Designing a Minibinder for an LpdD-like Chaperone-like Domain

The target is an LpdD-like chaperone-like domain-containing protein from Candidatus Verstraetearchaeota.

Target sequence: MANLIESGEGRHRVYLEAVSAGNDIVIYIGGGEKPHVGAISICTGRGRPFTISLPNHKDYLVSHRASQTIFNETGRSTVVIAGIHVDDASEDDIRKLLKNSEECVRSFLSSLKNPP

Starting binder sequence: MDLSGMTVAELAAELAKAVKAGDEDRAEEIMKAIRAKRGDRRQEVELEVQDVLIDNGFSGDEAYSVLYKVFDKQ

This is the structural model for those sequences.
């Protein structure tokens, strides 16, 4: 990984790390105050991704959508692991985190088209 | 229209239309129908609603505002 992909600041900061597994893509999206692992999604075609999550976590909204977006843009099988956590997150906190995660995914896709 | 016979995907598409039209009463009616079909399958239903909202032109954060009303506000 040549550079850090991130969006947002403080408790709303989200970052993305990527690993190529041959032609496949493995992504971790973490952030907030206590990054962790809350969900995983696997997209290998244009159907719905396979998604599993830990109870009481909404990281599946992030991993599911990110795996779809990356697969749709690249045609490459994609695994996304998401772990964004903010204690006592409000609706607005979660909306900001989701927006920032989308920004990270866009930056990642841009980096694939315009490598350093 | 008989909401009780509609699938989650059909309800989500109707919800997208109601939200875009600003029809709050219609949107609330549809949200109740989605909740009734959810059962103990919250993640599955929530992801399907998200997918349909995005297919109907919502950004991820706009879709979350709707998901919050359906699944978290009540």
């Amino acid at each position: 990984m040549a550079n850090l992909i991130e969006s947002g600041e403080g408790r709303h900061r989200v970052y993305l790390e990527a690993v190529s597994a041959g032609n496949d893509i493995v992504i971790y999206i973490g952030g907030g105050e206590k990054p962790h692992v809350g969900a995983i999604s696997i997209c290998t075609g244009r159907g719905r991704p396979f998604t599993i999550s830990l109870p009481n976590h909404k990281d599946y909204l992030v991993s599911h959508r990110a795996s779809q977006t990356i697969f749709n843009e690249t045609g490459r099988s994609t695994v996304v692991i998401a772990g964004i956590h903010v204690d006592d997150a409000s609706e607005d906190d979660i909306r900001k985190l989701l927006k920032n995660s989308e920004e990270c995914v866009r930056s990642f896709l841009s980096s694939l088209k315009n490598p350093p | 229209m008989d909401l009780s016979g509609m699938t989650v995907a059909e309800l989500a598409a109707e919800l997208a239309k109601a939200v875009k039209a600003g029809d709050e009463d219609r949107a609330e009616e549809i949200m109740k129908a989605i909740r009734a079909k959810r059962g103990d399958r919250r993640q599955e239903v929530e992801l399907e609603v998200q997918d349909v909202l995005i297919d109907n032109g919502f950004s991820g954060d706009e879709a979350y505002s709707v998901l919050y009303k359906v699944f978290d506000k009540q």

Every structure and binding outcome described here is computed, not measured.

Step 1. The predicted affinity conferred by E48->D and I54->S exceeds that of the starting binder. Both lie in binder helix 3. Where E48 merely rests against target R48, the shorter aspartate forms a salt bridge. Serine trades isoleucine's packing against target R65 for a hydrogen bond. Polar partners plausibly suit both arginines, and this variant becomes the current lead.

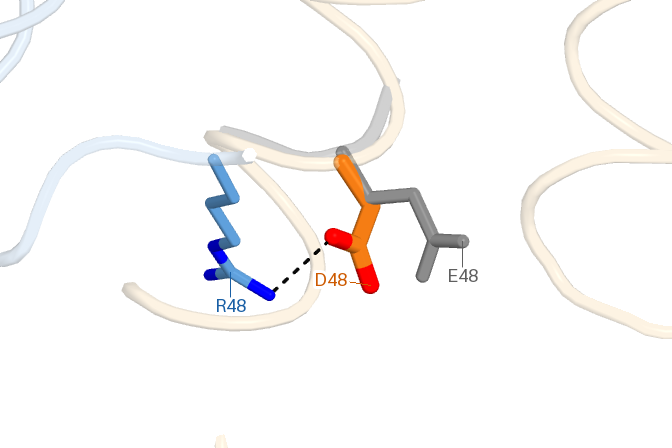
E48->D beside target R48, with the old side chain gray, the new one orange and target residues blue. These views use one predicted model apiece and draw its polar contacts as dashes; only those that persist from model to model count as bonds in the text.

Step 2. Q43->N and E46->Q in the binder are expected to lower affinity sharply. Both helix 3 residues still touch target Y60, but position 43 loses its hydrogen bond to target S53. The uncharged Q46 gives up a salt bridge to target K58 and packing on target L61. The pair is discarded.

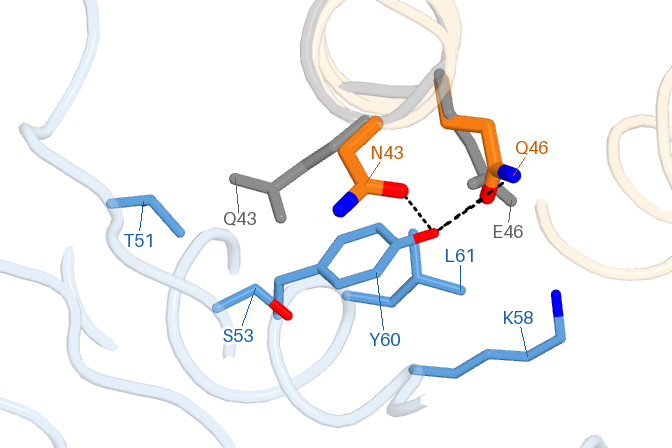
E46->Q and Q43->N with target T51, S53, K58, Y60 and L61.

Step 3. Engineered into the current lead, E46->N and G60->D loosen predicted binding. N46 also loses target K58 and L61. D60, in binder helix 4, gains a salt bridge to target R65, but it loses glycine's backbone hydrogen bond to target E102 and brings a like charge near that glutamate. These costs may outweigh the gain.

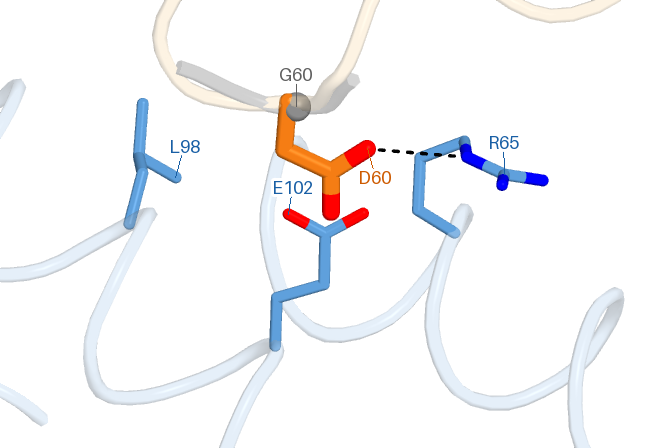
G60->D with target R65, L98 and E102.

Step 4. The predicted affinity conferred by E44->P and F58->T falls far below that of the current lead. Binder E44 and loop residue F58 normally make backbone hydrogen bonds to target R48 and R65, respectively. The variant has no reliable bound structure, although distortion of helix 3 by proline is one possible cause.

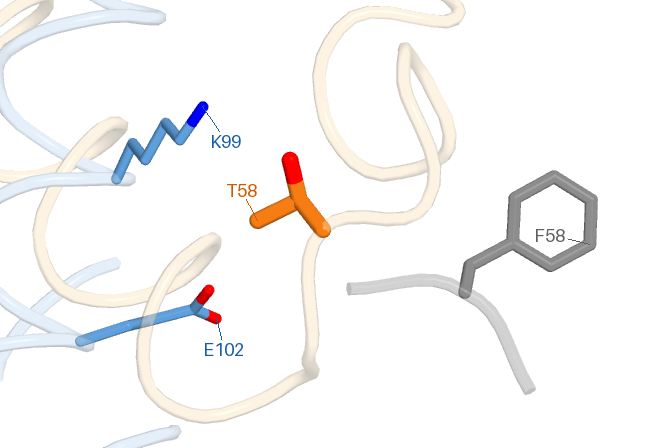
F58->T overlaid on the earlier design's pose, with target K99 and E102.

Step 5. Q43->M and G60->V in the binder are expected to reduce affinity. Methionine packs against target T51 and Y60 but drops the hydrogen bond to target S53. Valine touches target L98 and E102 but loses the backbone bond to the latter. The added packing apparently fails to repay the lost bonds.

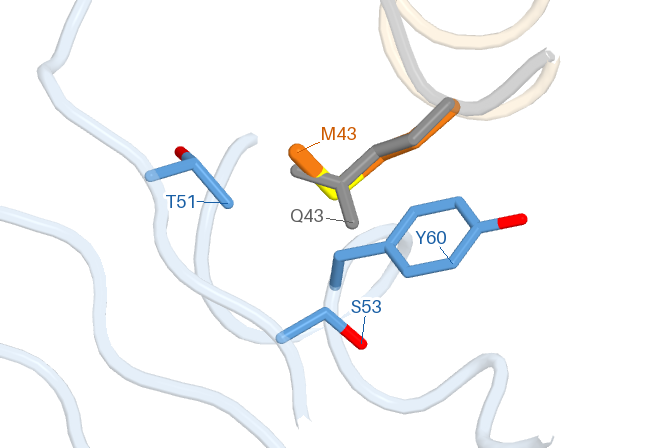
Q43->M with target T51, S53 and Y60.

Step 6. Introduced into the current lead, Q43->N and G60->N greatly weaken modelled binding. Locally, little seems amiss: N43 hydrogen-bonds to target S53 and Y60, and N60 keeps the backbone bond to target E102. The cost may lie elsewhere, since binder S54 and F58 release target R65, and binder D61 loses its salt bridge to target R95.

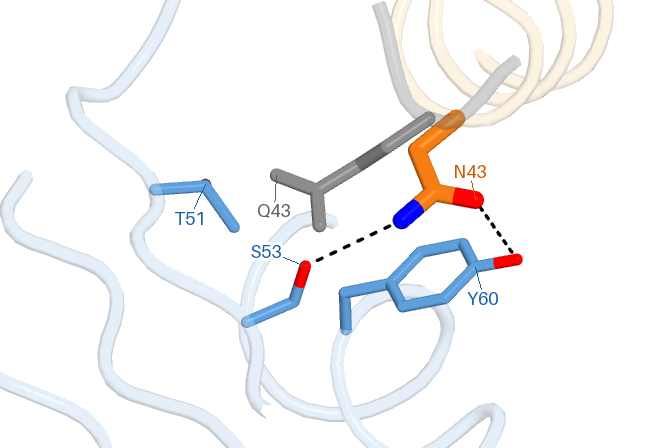
Q43->N with target T51, S53 and Y60.

Step 7. The predicted affinity conferred by D48->M and G60->F trails that of the current lead by a wide margin. Methionine cannot reproduce the salt bridge to target R48, and phenylalanine puts a rigid ring where only the backbone bonded to target E102. With no dependable model of the complex, the cause remains uncertain.

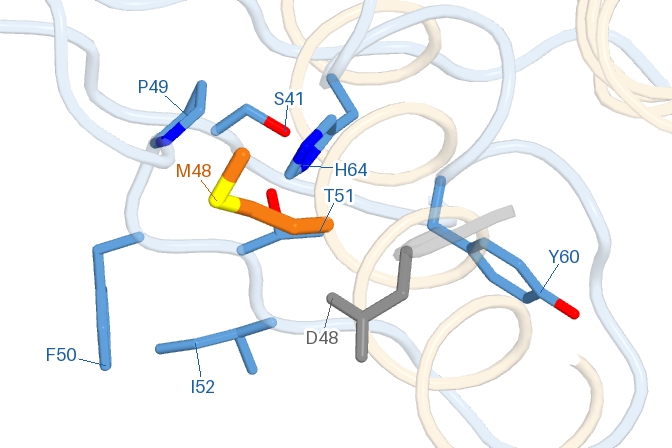
D48->M overlaid on the earlier design's pose, with nearby target residues including T51, Y60 and H64.

Step 8. E46->R and S59->P in the binder are expected to lower affinity severely. Arginine reverses the charge facing target K58, while proline constrains a loop position that only grazes target R65 and E102. Repulsion or loop strain could be responsible, but the binder's placement is too uncertain to tell.

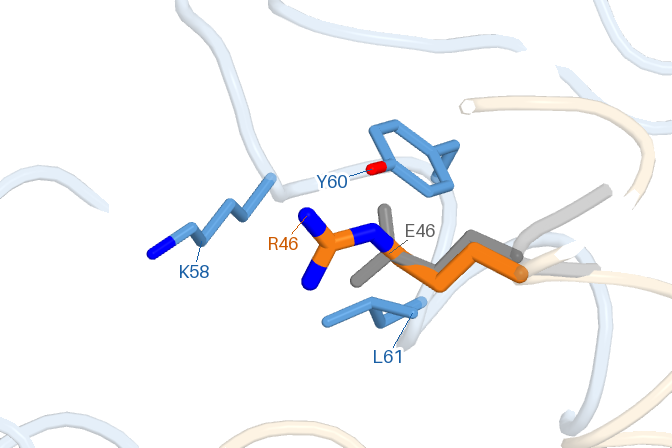
E46->R with target K58, Y60 and L61.

Step 9. Engineered into the current lead, E28->R and R38->A tighten predicted binding. Both sit in binder helix 2, and neither touches the target consistently before or after. At the interface, binder E46 merely loses its packing on target L61, so the contacts do not explain the gain. Both replacements are carried forward.

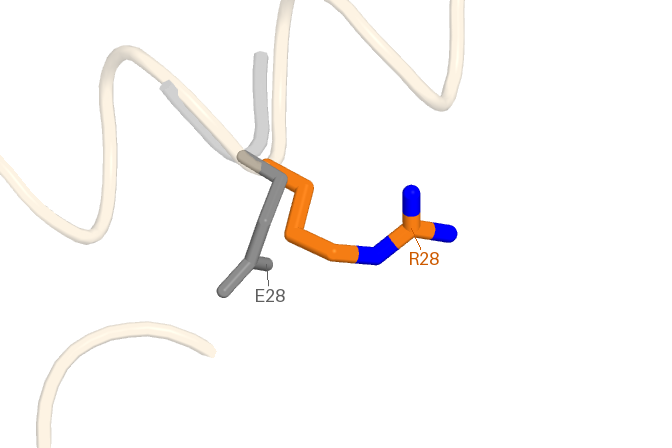
E28->R, with no target residue close enough to be drawn.

Step 10. The predicted affinity conferred by E46->D and S59->D roughly equals that of the current lead. D46 retains its contacts with target Y60 but loses the salt bridge to target K58, and D59 brings a like charge near target E102. The bridge thus seems dispensable here, perhaps because position 46 stays negative. The lead is unchanged.

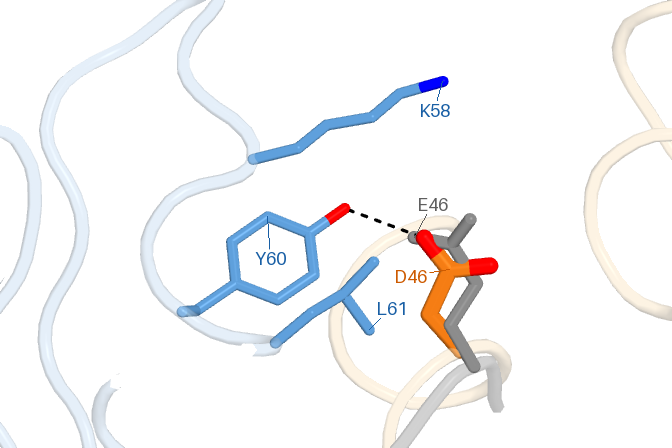
E46->D with target K58, Y60 and L61.

Step 11. D51->N and S65->G in the binder are expected to leave affinity largely intact. In helix 3, position 51 loses hydrogen bonds to target H64 and Q68. In helix 4, position 65 loses one to target R95. These bonds seem to contribute little, possibly because water can substitute for them. Neither replacement is kept.

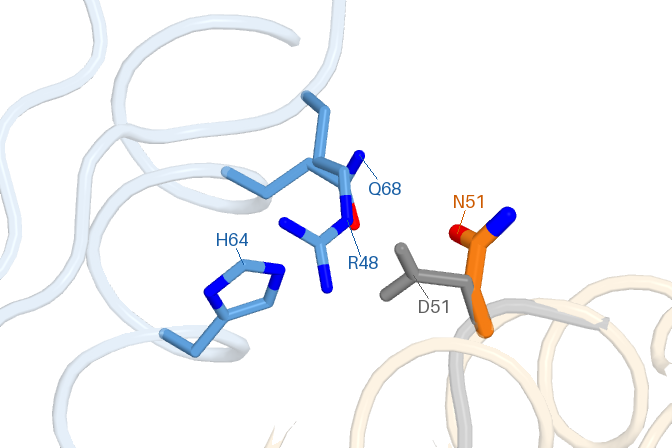
D51->N with target R48, H64 and Q68.

Step 12. Built into the current lead, E46->P and D48->M markedly loosen predicted binding. Proline loses target K58 and only brushes target Y60, while methionine scarcely reaches target R48. Binder D51 takes over the bridge to that arginine, but binder Q43 and E44 lose hydrogen bonds, consistent with proline disturbing helix 3.

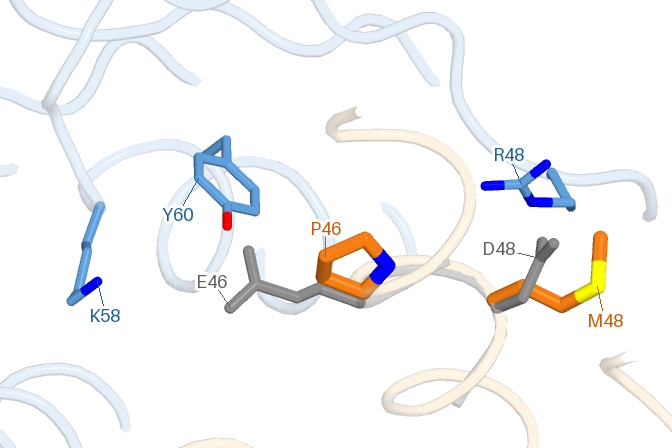
E46->P and D48->M with target R48, K58 and Y60.

Step 13. The predicted affinity conferred by L47->F and D72->T trails that of the current lead. Phenylalanine packs on target T51, Y60 and H64, as leucine does, but binder Q50 loses its hold on target L61, suggesting that the ring shifts helix 3. In helix 4, T72 also forfeits a salt bridge to target K58.

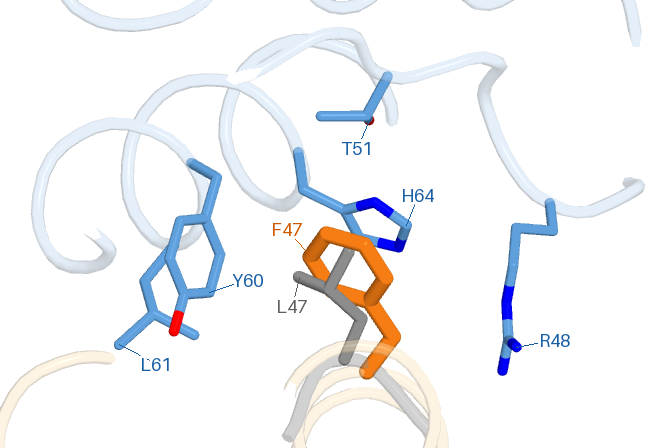
L47->F with target R48, T51, Y60, L61 and H64.

Step 14. S59->F and E62->Q in the binder are expected to lower affinity substantially. F59 packs against target R65, but its loop neighbor F58 loses a backbone hydrogen bond to that arginine. Binder position 62 makes no lasting contact in either form. These modest changes do not fully explain so large a drop.

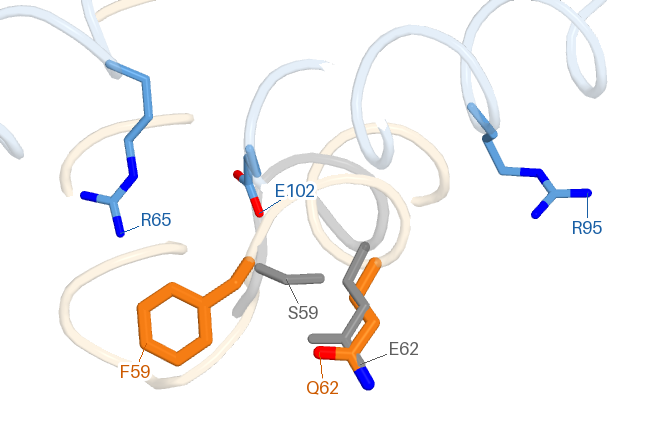
S59->F and E62->Q with target R65, R95 and E102.

Step 15. Engineered into the current lead, R42->Q and G60->R strongly loosen predicted binding. Q42, in helix 3, removes a like charge near target K58. R60 hydrogen-bonds to the backbone of target L61 and packs against target R65, L98 and E102, but loses the backbone bond to E102. Its positive charge may fit poorly beside target R65.

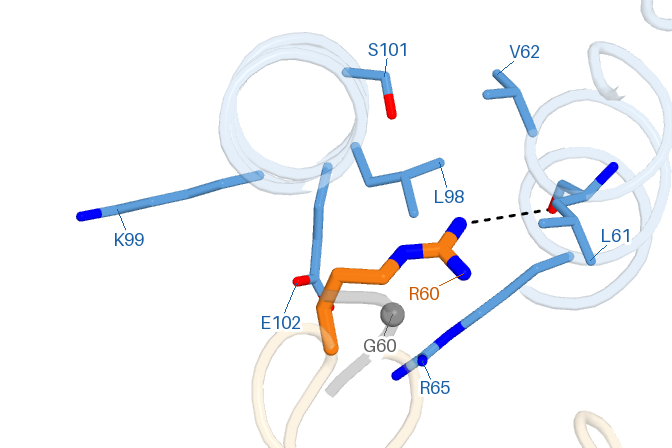
G60->R with target L61, V62, R65, L98 and E102.

Step 16. The predicted affinity conferred by Q43->E and G60->M exceeds that of the current lead. E43 preserves glutamine's reach and its contacts with target S53 and Y60. M60 keeps the backbone bond to target E102 while packing against target V62, R65, L98 and E102. A flexible, nonpolar chain plausibly fills this site well, although the two replacements cannot be credited separately. Binder S54 loses its hydrogen bond to target R65, but the variant becomes the current lead.

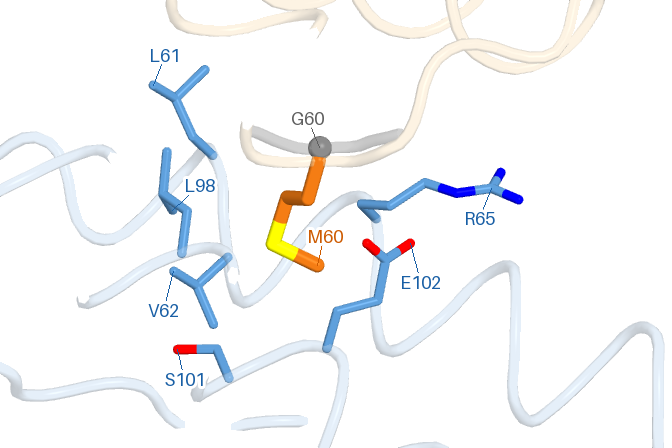
G60->M with target L61, V62, R65, L98 and E102.

Step 17. Y64->H and L67->F in the binder are expected to lower affinity greatly. In helix 4, Y64 spans target L61, E91, I94, R95 and L98. The smaller histidine gains a hydrogen bond to target E91 but no longer packs on target L61 or R95. F67 still touches target L61, while binder L47 loses it. Poorer packing around this leucine is a likely cause.

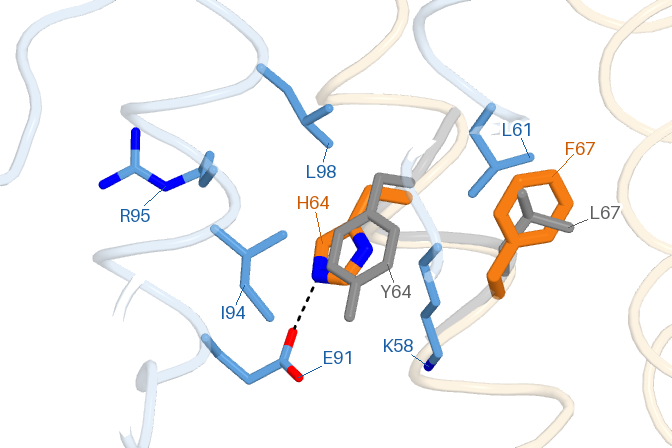
Y64->H and L67->F with target K58, L61, E91, I94, R95 and L98.

The best design is that of step 16, combining E28->R, R38->A, Q43->E, E48->D, I54->S and G60->M. Its interface is modelled with confidence, and it is predicted to bind far better than the starting binder.

Final binder sequence: MDLSGMTVAELAAELAKAVKAGDEDRAREIMKAIRAKAGDRREEVELDVQDVLSDNGFSMDEAYSVLYKVFDKQ

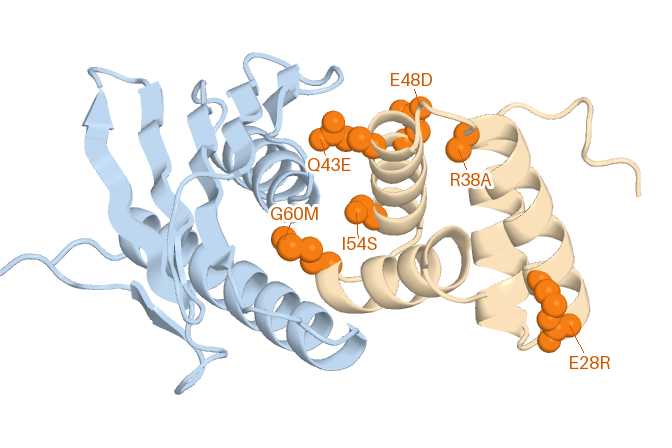
The final complex, with the target pale blue, the binder pale orange and side chains that differ from the start shown as orange spheres.

Because replacements come in pairs, the preferences of single positions are inferences. The predictions favor a nonpolar center, with binder L47, Y64 and L67 gathered around target L61, and methionine at binder position 60 reaching target V62 and L98 while its backbone bonds to target E102. Along helix 3, they favor glutamate or glutamine at 43 for target S53 and Y60, an acidic residue at 46 near target K58 and Y60, aspartate at 48 for target R48, and serine at 54 beside target R65. The hydrogen bonds from binder positions 51 and 65 appear less important.

The predictions argue against proline in helix 3, shortening position 43, removing the negative charge at 46 or 48, and enlarging 47 or 67 to phenylalanine. They also disfavor proline or phenylalanine at 59, a smaller ring at 64, and charged, polar, branched or aromatic side chains at 60.